# A helical minibinder against an Aestuariivirga AIG2-like protein

The most distinctive residue of this site was a tyrosine, set in a loop beside a group of arginines and near a helix bearing small hydrophobic side chains and glutamates. It belonged to the gamma-glutamylcyclotransferase AIG2-like domain-containing protein from Aestuariivirga, and the sequence used may represent just one domain.

Target sequence: MFLYFAYGSNMSRRQMRARCPDHECLGKAVLKDHALCFPRHSTYRNCGVAGLVEQPGAEVWGVVYRLHDRDLAALDRREGYDPAMPADANRYNRQAVRVLMDGNELDCLTYFARPEPGEHIPSVAYLATILEGAEENGLPADYVAGLKVVRVL

The starting design was a 92-residue minibinder: MKETNEERVSREFSIFKKYKADAEKFIKELVKEIAKEYDLTEDEVIIHSEVGMEIFHQVAVRVLPAGGNLDDIQKQARKELREFAKKYMAEQ

The predicted pose of the binder on its target:
Amino acid sequence: MFLYFAYGSNMSRRQMRARCPDHECLGKAVLKDHALCFPRHSTYRNCGVAGLVEQPGAEVWGVVYRLHDRDLAALDRREGYDPAMPADANRYNRQAVRVLMDGNELDCLTYFARPEPGEHIPSVAYLATILEGAEENGLPADYVAGLKVVRVL
Amino acid sequence: MKETNEERVSREFSIFKKYKADAEKFIKELVKEIAKEYDLTEDEVIIHSEVGMEIFHQVAVRVLPAGGNLDDIQKQARKELREFAKKYMAEQ
């Protein structure tokens, strides 16, 4: 068993259930000193996709799931992370982070996008999926309001 | 008066919400069809809900302003999703 912090489209319950049907949703959590960004393109989605950048004073809200160890390889493949490859060969790289849930620190795995040059803009459908997950999991209203003003294609 | 970018974005969000359930049903059915046609498991079909939802929505935002309906969206999305799946499988 391990904890996974989702801050992008995997916050959507319908999407996460399709990927990891046996997951347990623990609820909303916050990653301090990071900001949500769109640092790269996804060929599959044909748009900019969510990532994290270190930024003192900023916050990223997300959802913590408890997953079985057997699901880790499938999650890695979906994120474009191969542990046998160097970090600069992956679309995302898995890292451990510490998040806060109800004032308690939790050590979670999450995925950091490998940045690419240029501007990357999410699609309406991709951002709508992130918003669906944010609203379903009761992320703070001011955080959700910030998501609603993200520029889209 | 032509539509502003802000009005376009609002309309496209509304389209996503309105057709989300239809898109999910359509994608689930299409994955089963492709799996059977190519003798694959559903997990081996590259069309995920993510790709499926994106393509379906892009078709919807083109077809609806042109006077099309759900049938027209589904016909065009089937074409585009089958082409995506075929291209991906050829790269394996």
């Amino acid at each position: 068993m391990f904890l996974y912090f989702a801050y992008g489209s995997n916050m959507s319950r319908r999407q996460m259930r399709a990927r990891c049907p046996d997951h347990e949703c623990l609820g909303k959590a916050v990653l301090k000193d990071h900001a949500l960004c769109f640092p790269r393109h996804s060929t599959y989605r044909n748009c900019g996709v969510a990532g994290l950048v270190e930024q003192p004073g900023a916050e990223v809200w997300g959802v913590v799931y408890r997953l079985h160890d057997r699901d880790l390889a499938a999650l890695d493949r979906r994120e474009g992370y191969d542990p046998a490859m160097p970090a600069d060969a992956n679309r995302y790289n898995r890292q451990a982070v510490r998040v806060l849930m109800d004032g308690n620190e939790l050590d979670c795995l999450t995925y950091f996008a490998r940045p690419e040059p240029g501007e990357h803009i999410p699609s309406v459908a991709y951002l709508a999926t992130i918003l669906e997950g944010a609203e379903e999991n009761g992320l703070p209203a001011d955080y959700v309001a910030g998501l609603k003003v993200v520029r889209v294609l | 008066m032509k539509e502003t970018n802000e009005e376009r974005v609002s309309r496209e969000f509304s389209i996503f919400k309105k057709y989300k359930a239809d898109a999910e049903k359509f994608i689930k059915e299409l994955v089963k069809e492709i799996a059977k046609e190519y003798d694959l498991t559903e997990d081996e079909v590259i069309i995920h809900s993510e790709v499926g939802m994106e393509i379906f929505h892009q078709v919807a935002v083109r077809v609806l302003p042109a006077g099309g309906n759900l049938d027209d969206i589904q016909k065009q999305a089937r074409k585009e999703l089958r082409e995506f799946a075929k291209k991906y499988m050829a790269e394996q």

All structures and binding effects described here were computed, and none was measured in a laboratory.

In the starting model, the binder's first helix lay along target residues Val124 to Glu132 and reached the target's C-terminal tail. Its second helix faced target Arg45 and Arg78, and joined the third helix around that tyrosine, Tyr44. Each variant was compared with its parent, meaning the best design at that point.

## The first helix and the loop beyond it

The V9E+F13M+F16I variant was compared with the starting design, and its predicted binding was judged far worse. In the parent, these first-helix residues formed a hydrophobic strip: Val9 lay against target Val152, Phe13 against Val124, Leu127, Ala128 and Leu131, and Phe16 against Ala125 and Ala128. The variant could not be placed reliably on the target. Adding a charge and removing two rings probably spoiled the strip, although the three effects could not be separated.

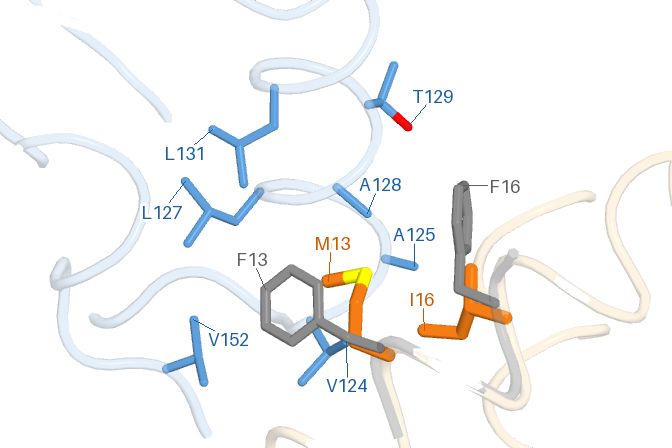
F13M and F16I laid onto the parent's pose near target Val124, Leu127, Ala128 and Leu131, with old side chains in gray, new ones in orange and target residues in blue. Dashes in these pictures mark polar contacts in a single prediction; only those that persist from model to model count as bonds in the text.

The D39G mutant was classed as strongly affinity-reducing in the prediction. Neither side chain at this binder loop position made a lasting target contact, yet binder His48 lost its hydrogen bond and packing with target Arg78, and binder Glu54 no longer rested on target Arg45. Glycine may have loosened the approach to the second helix, but no direct contact explained the result.

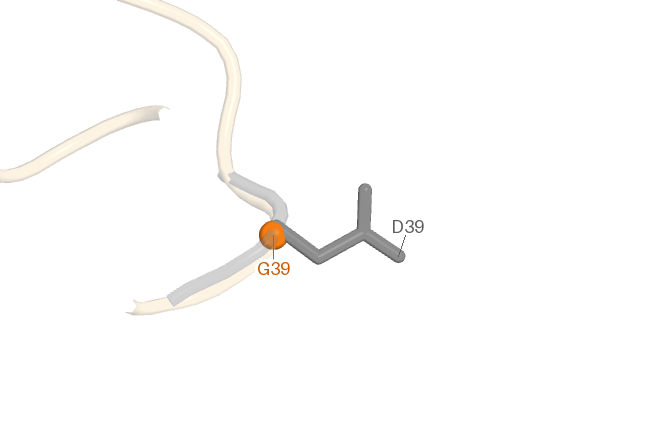
D39G, with the parent laid onto the new pose and no target residue close enough to draw.

## Around the tyrosine loop

Consider E50K+V51L+Y88F, which was predicted to worsen binding greatly. In the parent, second-helix Glu50 lay against target Arg45 and formed a salt bridge with Arg78, while binder Val51 and third-helix Tyr88 both touched target Tyr44. No dependable bound arrangement emerged for the variant. A lysine facing arginines was the obvious suspect, though the two changes beside Tyr44 could also have contributed.

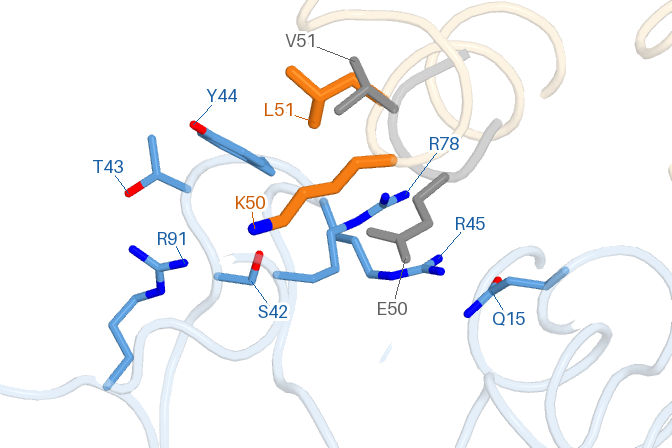
E50K and V51L laid onto the parent's pose near target Tyr44, Arg45 and Arg78.

## Outside the contact surface

Put simply, S14E+K28A+D39G was predicted to make the binder stick more tightly, and it became the parent. Positions 14 and 28 in the first helix and 39 in the loop had no persistent target contact before or after, but the binder shifted on the target. Its Asn5 gained hydrogen bonds to the backbone of target Val150 and Val152 and settled against Arg151. Meanwhile, binder Phe13 left target Val124 and Leu127, and binder Phe16 left target Ala125.

The new hold on the tail may have explained the gain, which could not be assigned to any one mutation. D39G was carried forward despite its poor showing alone, so its effect apparently depended on the surrounding sequence.

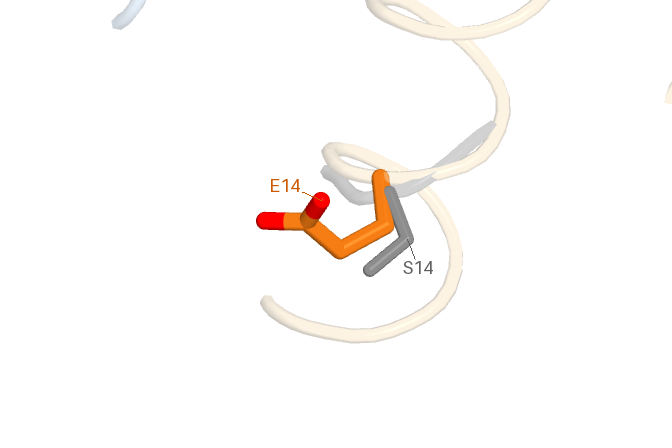
S14E, with the parent laid onto the new pose and no target residue within drawing distance.

## The middle of the second helix

Set against this new parent, E54I was judged better in predicted binding and was carried forward. Binder Glu54 had formed a salt bridge with target Arg45 and touched Ala125 and Tyr126, whereas isoleucine packed against all three. A nonpolar side chain plausibly suited a patch made of a methyl group, a ring and the aliphatic stem of an arginine.

Elsewhere, binder Glu50 traded its salt bridge with target Arg78 for a hydrogen bond to target Ser9, and binder Tyr88 reached target Thr43. A close approach of like charges, binder Glu24 and target Glu132, also disappeared.

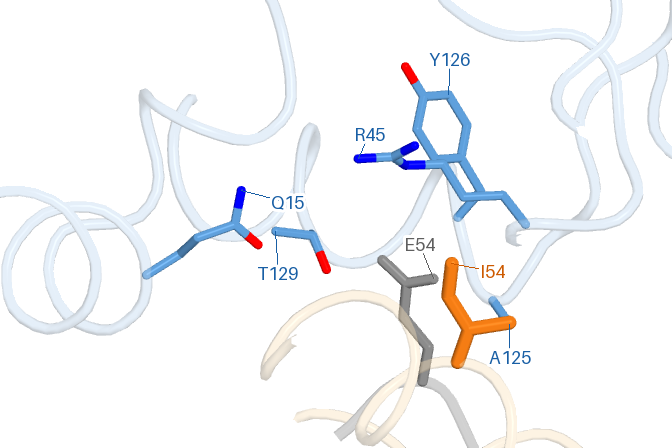
E54I among target Gln15, Arg45, Ala125, Tyr126 and Thr129.

The prediction classified V51W as severely affinity-reducing. Binder Val51 had sat against target Tyr44, and with tryptophan there the complex had no reliable geometry. The indole was probably too large for a space that accommodated valine.

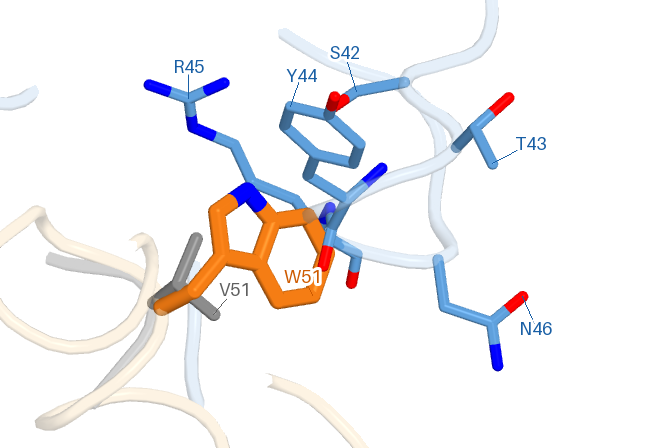
V51W laid onto the parent's pose beside target Thr43, Tyr44 and Arg45.

Take S49I, which was expected to weaken binding sharply. Binder Ser49 only grazed target Ala18, and isoleucine found no stable contact there, while binder Tyr88 lost touch with target Thr43. These small changes did not account well for so large a penalty.

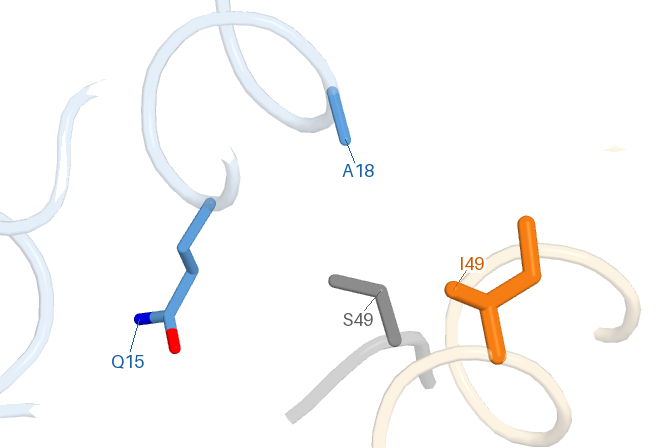
S49I near target Gln15 and Ala18.

## The aromatic contacts and their charged neighbours

In plain terms, F13D+I54V+Q92N made the modelled binder hold far less tightly. In the parent, Phe13 lay across target Ala128, Leu131, Glu132 and Glu135, and Ile54 covered target Arg45, Ala125 and Tyr126. The binder's terminal Gln92 hydrogen-bonded to target Tyr44. The variant had no convincing docked position. Putting aspartate beside two glutamates looked especially costly, but the other two side chains were shortened at the same time.

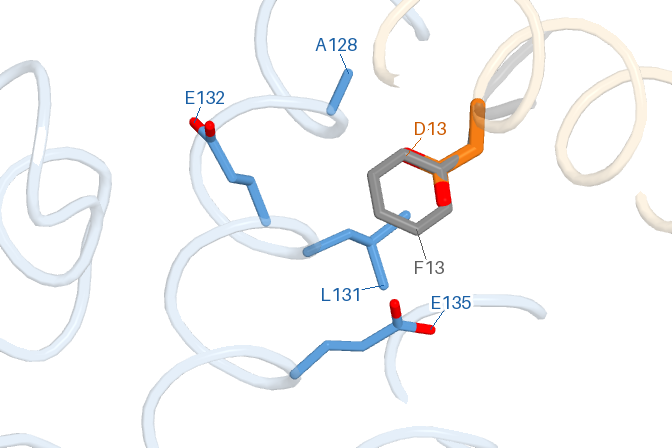
F13D laid onto the parent's pose against target Ala128, Leu131, Glu132 and Glu135.

When Y88E was assessed against the parent, its computed binding was much worse. Binder Tyr88 had leaned from the third helix onto target Thr43 and Tyr44, and the glutamate variant could not be positioned with confidence. A flexible, charged side chain presumably could not replace the ring's broad packing surface.

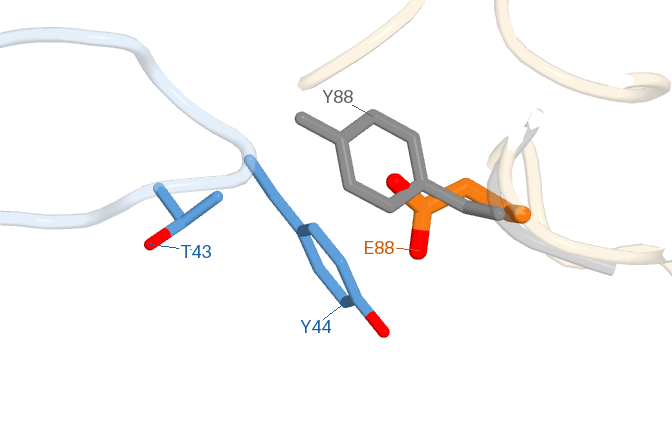
Y88E laid onto the parent's pose beside target Thr43 and Tyr44.

F16V+K17Q+E50I fell into the strongly affinity-reducing class of predictions. Binder Phe16 had covered target Ala128 and Glu132, and binder Lys17 had paired with target Glu135. Binder Glu50 had been the centre of a polar network on the target, with salt bridges to Arg19 and Arg45, hydrogen bonds to Ser9 and Gln15, and packing that extended to Tyr126. No trustworthy complex remained. Losing that network was a plausible cause, but it was not isolated from the first-helix changes.

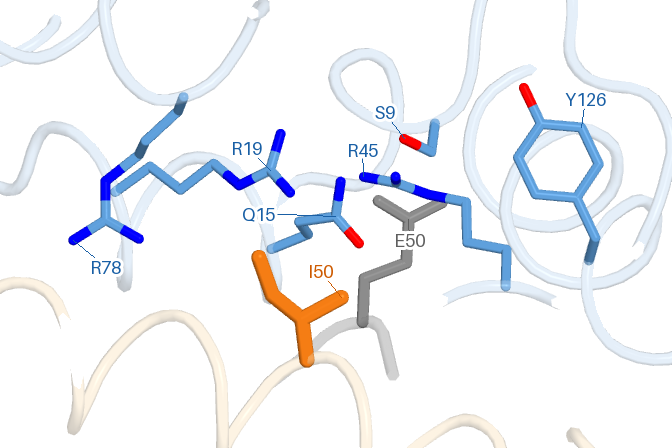
E50I laid onto the parent's pose among target Ser9, Gln15, Arg19, Arg45 and Tyr126.

Consider F13M, which on its own lowered predicted binding steeply. Methionine kept the binder's contacts with target Ala128, Leu131 and Glu132 but did not reach Glu135. Binder Val9 also came away from target Leu127, binder Tyr88 left target Thr43, and binder Glu24 moved close to target Glu132. A new backbone hydrogen bond from binder Ile46 to target Tyr44 evidently did not compensate. The position seemed to need the ring's shape as well as its hydrophobicity.

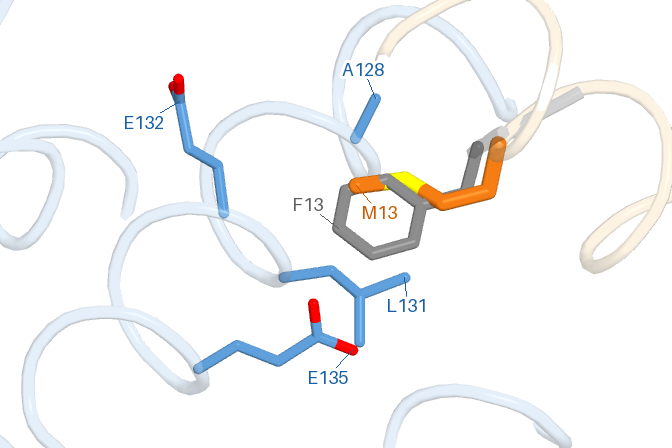
F13M facing target Ala128, Leu131, Glu132 and Glu135.

Simply stated, F16M was predicted to leave the binder with a much looser grip. Binder Phe16 had rested on target Ala128 and Glu132, one helical turn from binder Phe13, and its replacement left the placement uncertain. A rigid, flat ring probably covered this part of the target helix better than a flexible chain could.

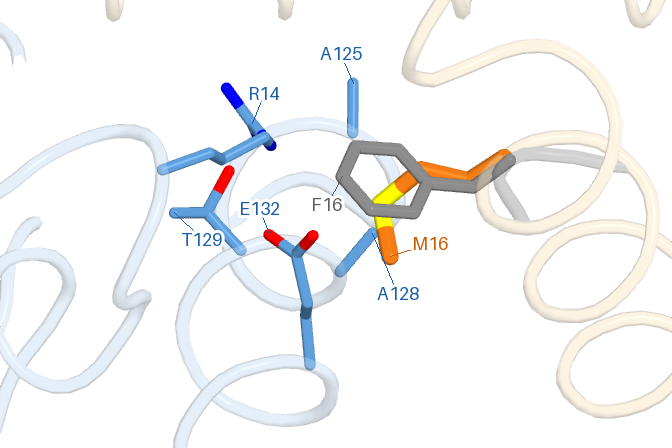
F16M laid onto the parent's pose near target Ala125, Ala128, Thr129 and Glu132.

F13D alone was weighed against the parent, and its predicted binding was judged far poorer. The binder adopted a different pose altogether. Its residue 13 abandoned target Ala128, Leu131, Glu132 and Glu135 to lie against Thr43 and Tyr44, with a hydrogen bond to the Tyr44 backbone and a salt bridge to Arg78. The original hydrophobic and acidic surface probably disfavoured a carboxylate, and the new contacts, however reasonable they looked, did not make up for leaving it.

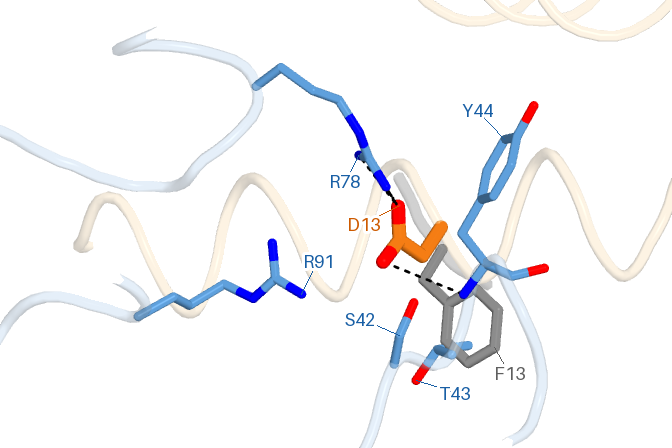
F13D near target Thr43, Tyr44 and Arg78, with the parent laid onto the new pose.

For F13Y+E24K+M53E, the computed classification was affinity-reducing. Binder Tyr13 kept the phenylalanine's packing and added hydrogen bonds to target Glu135 and the backbone of Leu131 and Glu132. Binder Glu24 had packed and paired with target Arg14, whereas Lys24 had no regular partner. On the second helix, Glu53 formed a salt bridge with that arginine in place of the packing by Met53.

Binder Ser49 and the Glu50 backbone gained hydrogen bonds to target Gln15, and Glu50 regained target Arg78. However, the salt bridges from binder Lys17 and Lys20 to target Glu135 and Glu136 were lost, as was the contact of binder Tyr88 with target Thr43. Those losses may have outweighed the gains, and the merit of tyrosine alone remained unknown.

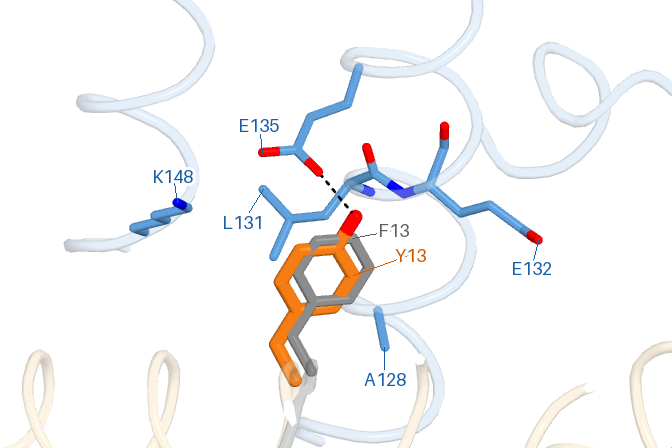
F13Y beside target Ala128, Leu131, Glu132, Glu135 and Lys148.

Now take Y88R, which was expected to impair binding severely. With arginine replacing the binder ring that had touched target Thr43 and Tyr44, no well-defined complex was obtained. Since both charges had fared badly here, the loss of aromatic packing was a likelier explanation than the sign of the charge.

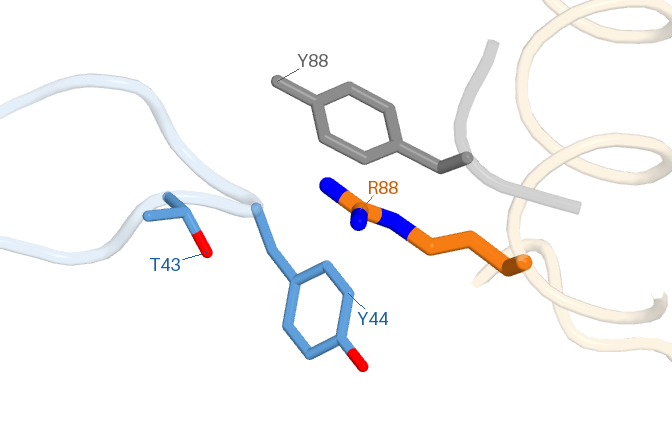
Y88R laid onto the parent's pose next to target Thr43 and Tyr44.

## The start of the second helix

In short, E42D was predicted to make the binder hold more tightly, and it became the parent. Neither acid at binder position 42 kept a contact with the target, but neighbouring Asp43 gained a salt bridge to target Arg77. Against that, binder Glu50, Ile54 and Tyr88 lost their respective contacts with target Ser9, Tyr126 and Thr43, and binder Glu24 again approached target Glu132. The shorter side chain may have adjusted the end of the helix, though such mixed changes gave no clear explanation.

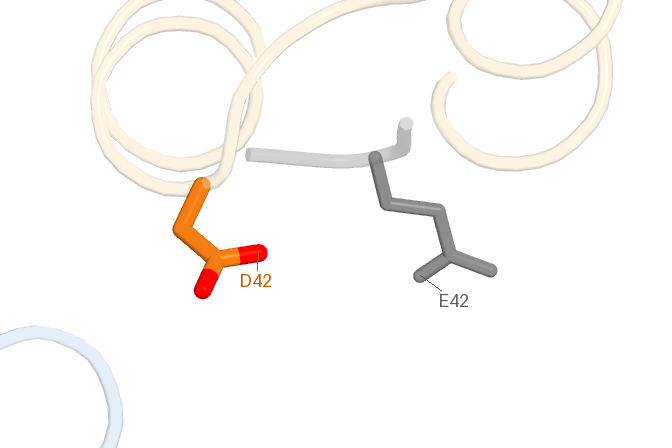
E42D, with the parent laid onto the new pose and no target residue near enough to show.

## The target's tail and the adjoining helix

N5T was evaluated against the parent carrying Asp42, and its modelled binding was far worse. Binder Asn5 had hydrogen-bonded to the backbone of target Val150 and Val152 while lying against Arg151. The threonine variant found no secure placement. An asparagine amide can donate and accept hydrogen bonds along an exposed backbone, and the shorter, branched threonine probably could not span the same partners.

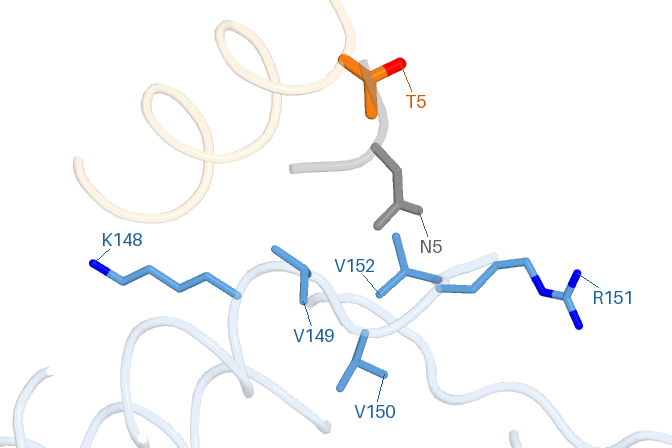
N5T laid onto the parent's pose beside target Val150, Arg151 and Val152.

F13M, made in this same parent, was classed as strongly reducing predicted affinity. Binder Met13 retained target Ala128 and Leu131 but lost both Glu132 and Glu135. The agreement between two backgrounds supported the inference that methionine covered too little of the target helix.

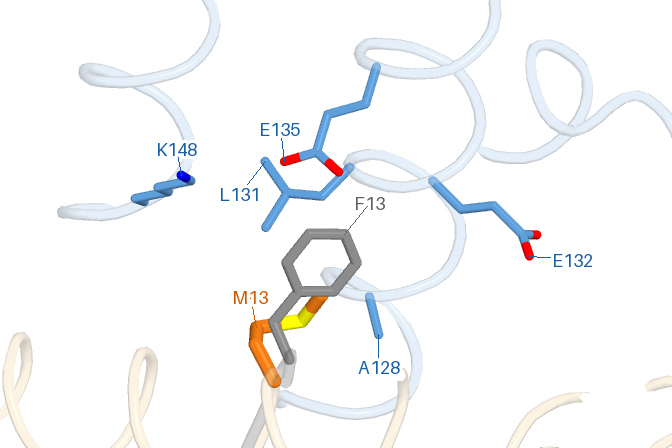
F13M near target Ala128, Leu131, Glu132, Glu135 and Lys148.

## The interface as a whole

The best design carried S14E+K28A+D39G+E42D+E54I. Its predicted binding was far better than that of the start, and its interface was modelled with confidence.

Final sequence: MKETNEERVSREFEIFKKYKADAEKFIAELVKEIAKEYGLTDDEVIIHSEVGMIIFHQVAVRVLPAGGNLDDIQKQARKELREFAKKYMAEQ

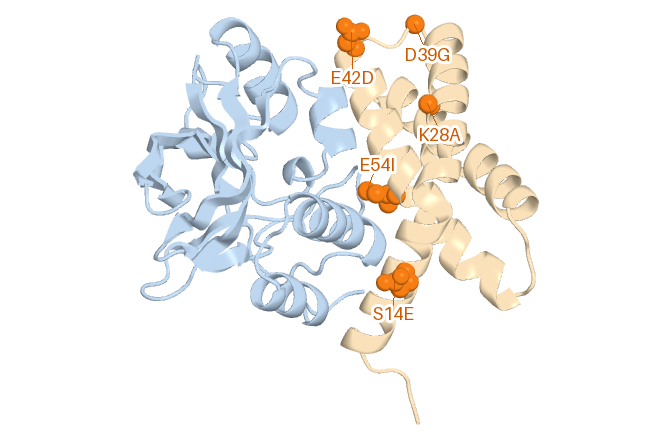
The whole final complex, with the target in pale blue, the binder in pale orange and the side chains that differ from the start as orange spheres.

On the binder's first helix, the predictions favoured phenylalanines at 13 and 16 over the surface around target Ala128, and asparagine at 5 against the backbone of the tail. A hydrophobic Val9 accompanied them, as did Lys17 and Lys20 facing the target's glutamates, although none of these three was tested alone.

On the other helices, they favoured a compact valine at 51 and an aromatic ring at 88 around target Tyr44, with a nonpolar isoleucine at 54 against target Arg45 and Ala125. Acidic residues at binder positions 24, 43 and 50 complemented the target's arginines, on the evidence of contacts and, for 24 and 50, combined mutations.

The predictions argued against methionine at 13 or 16, aspartate at 13, either charge at 88, threonine at 5, and added bulk at 49 or 51. They also suggested judging mutations outside the interface in their full sequence context, since four of the five retained changes made no lasting contact with the target themselves.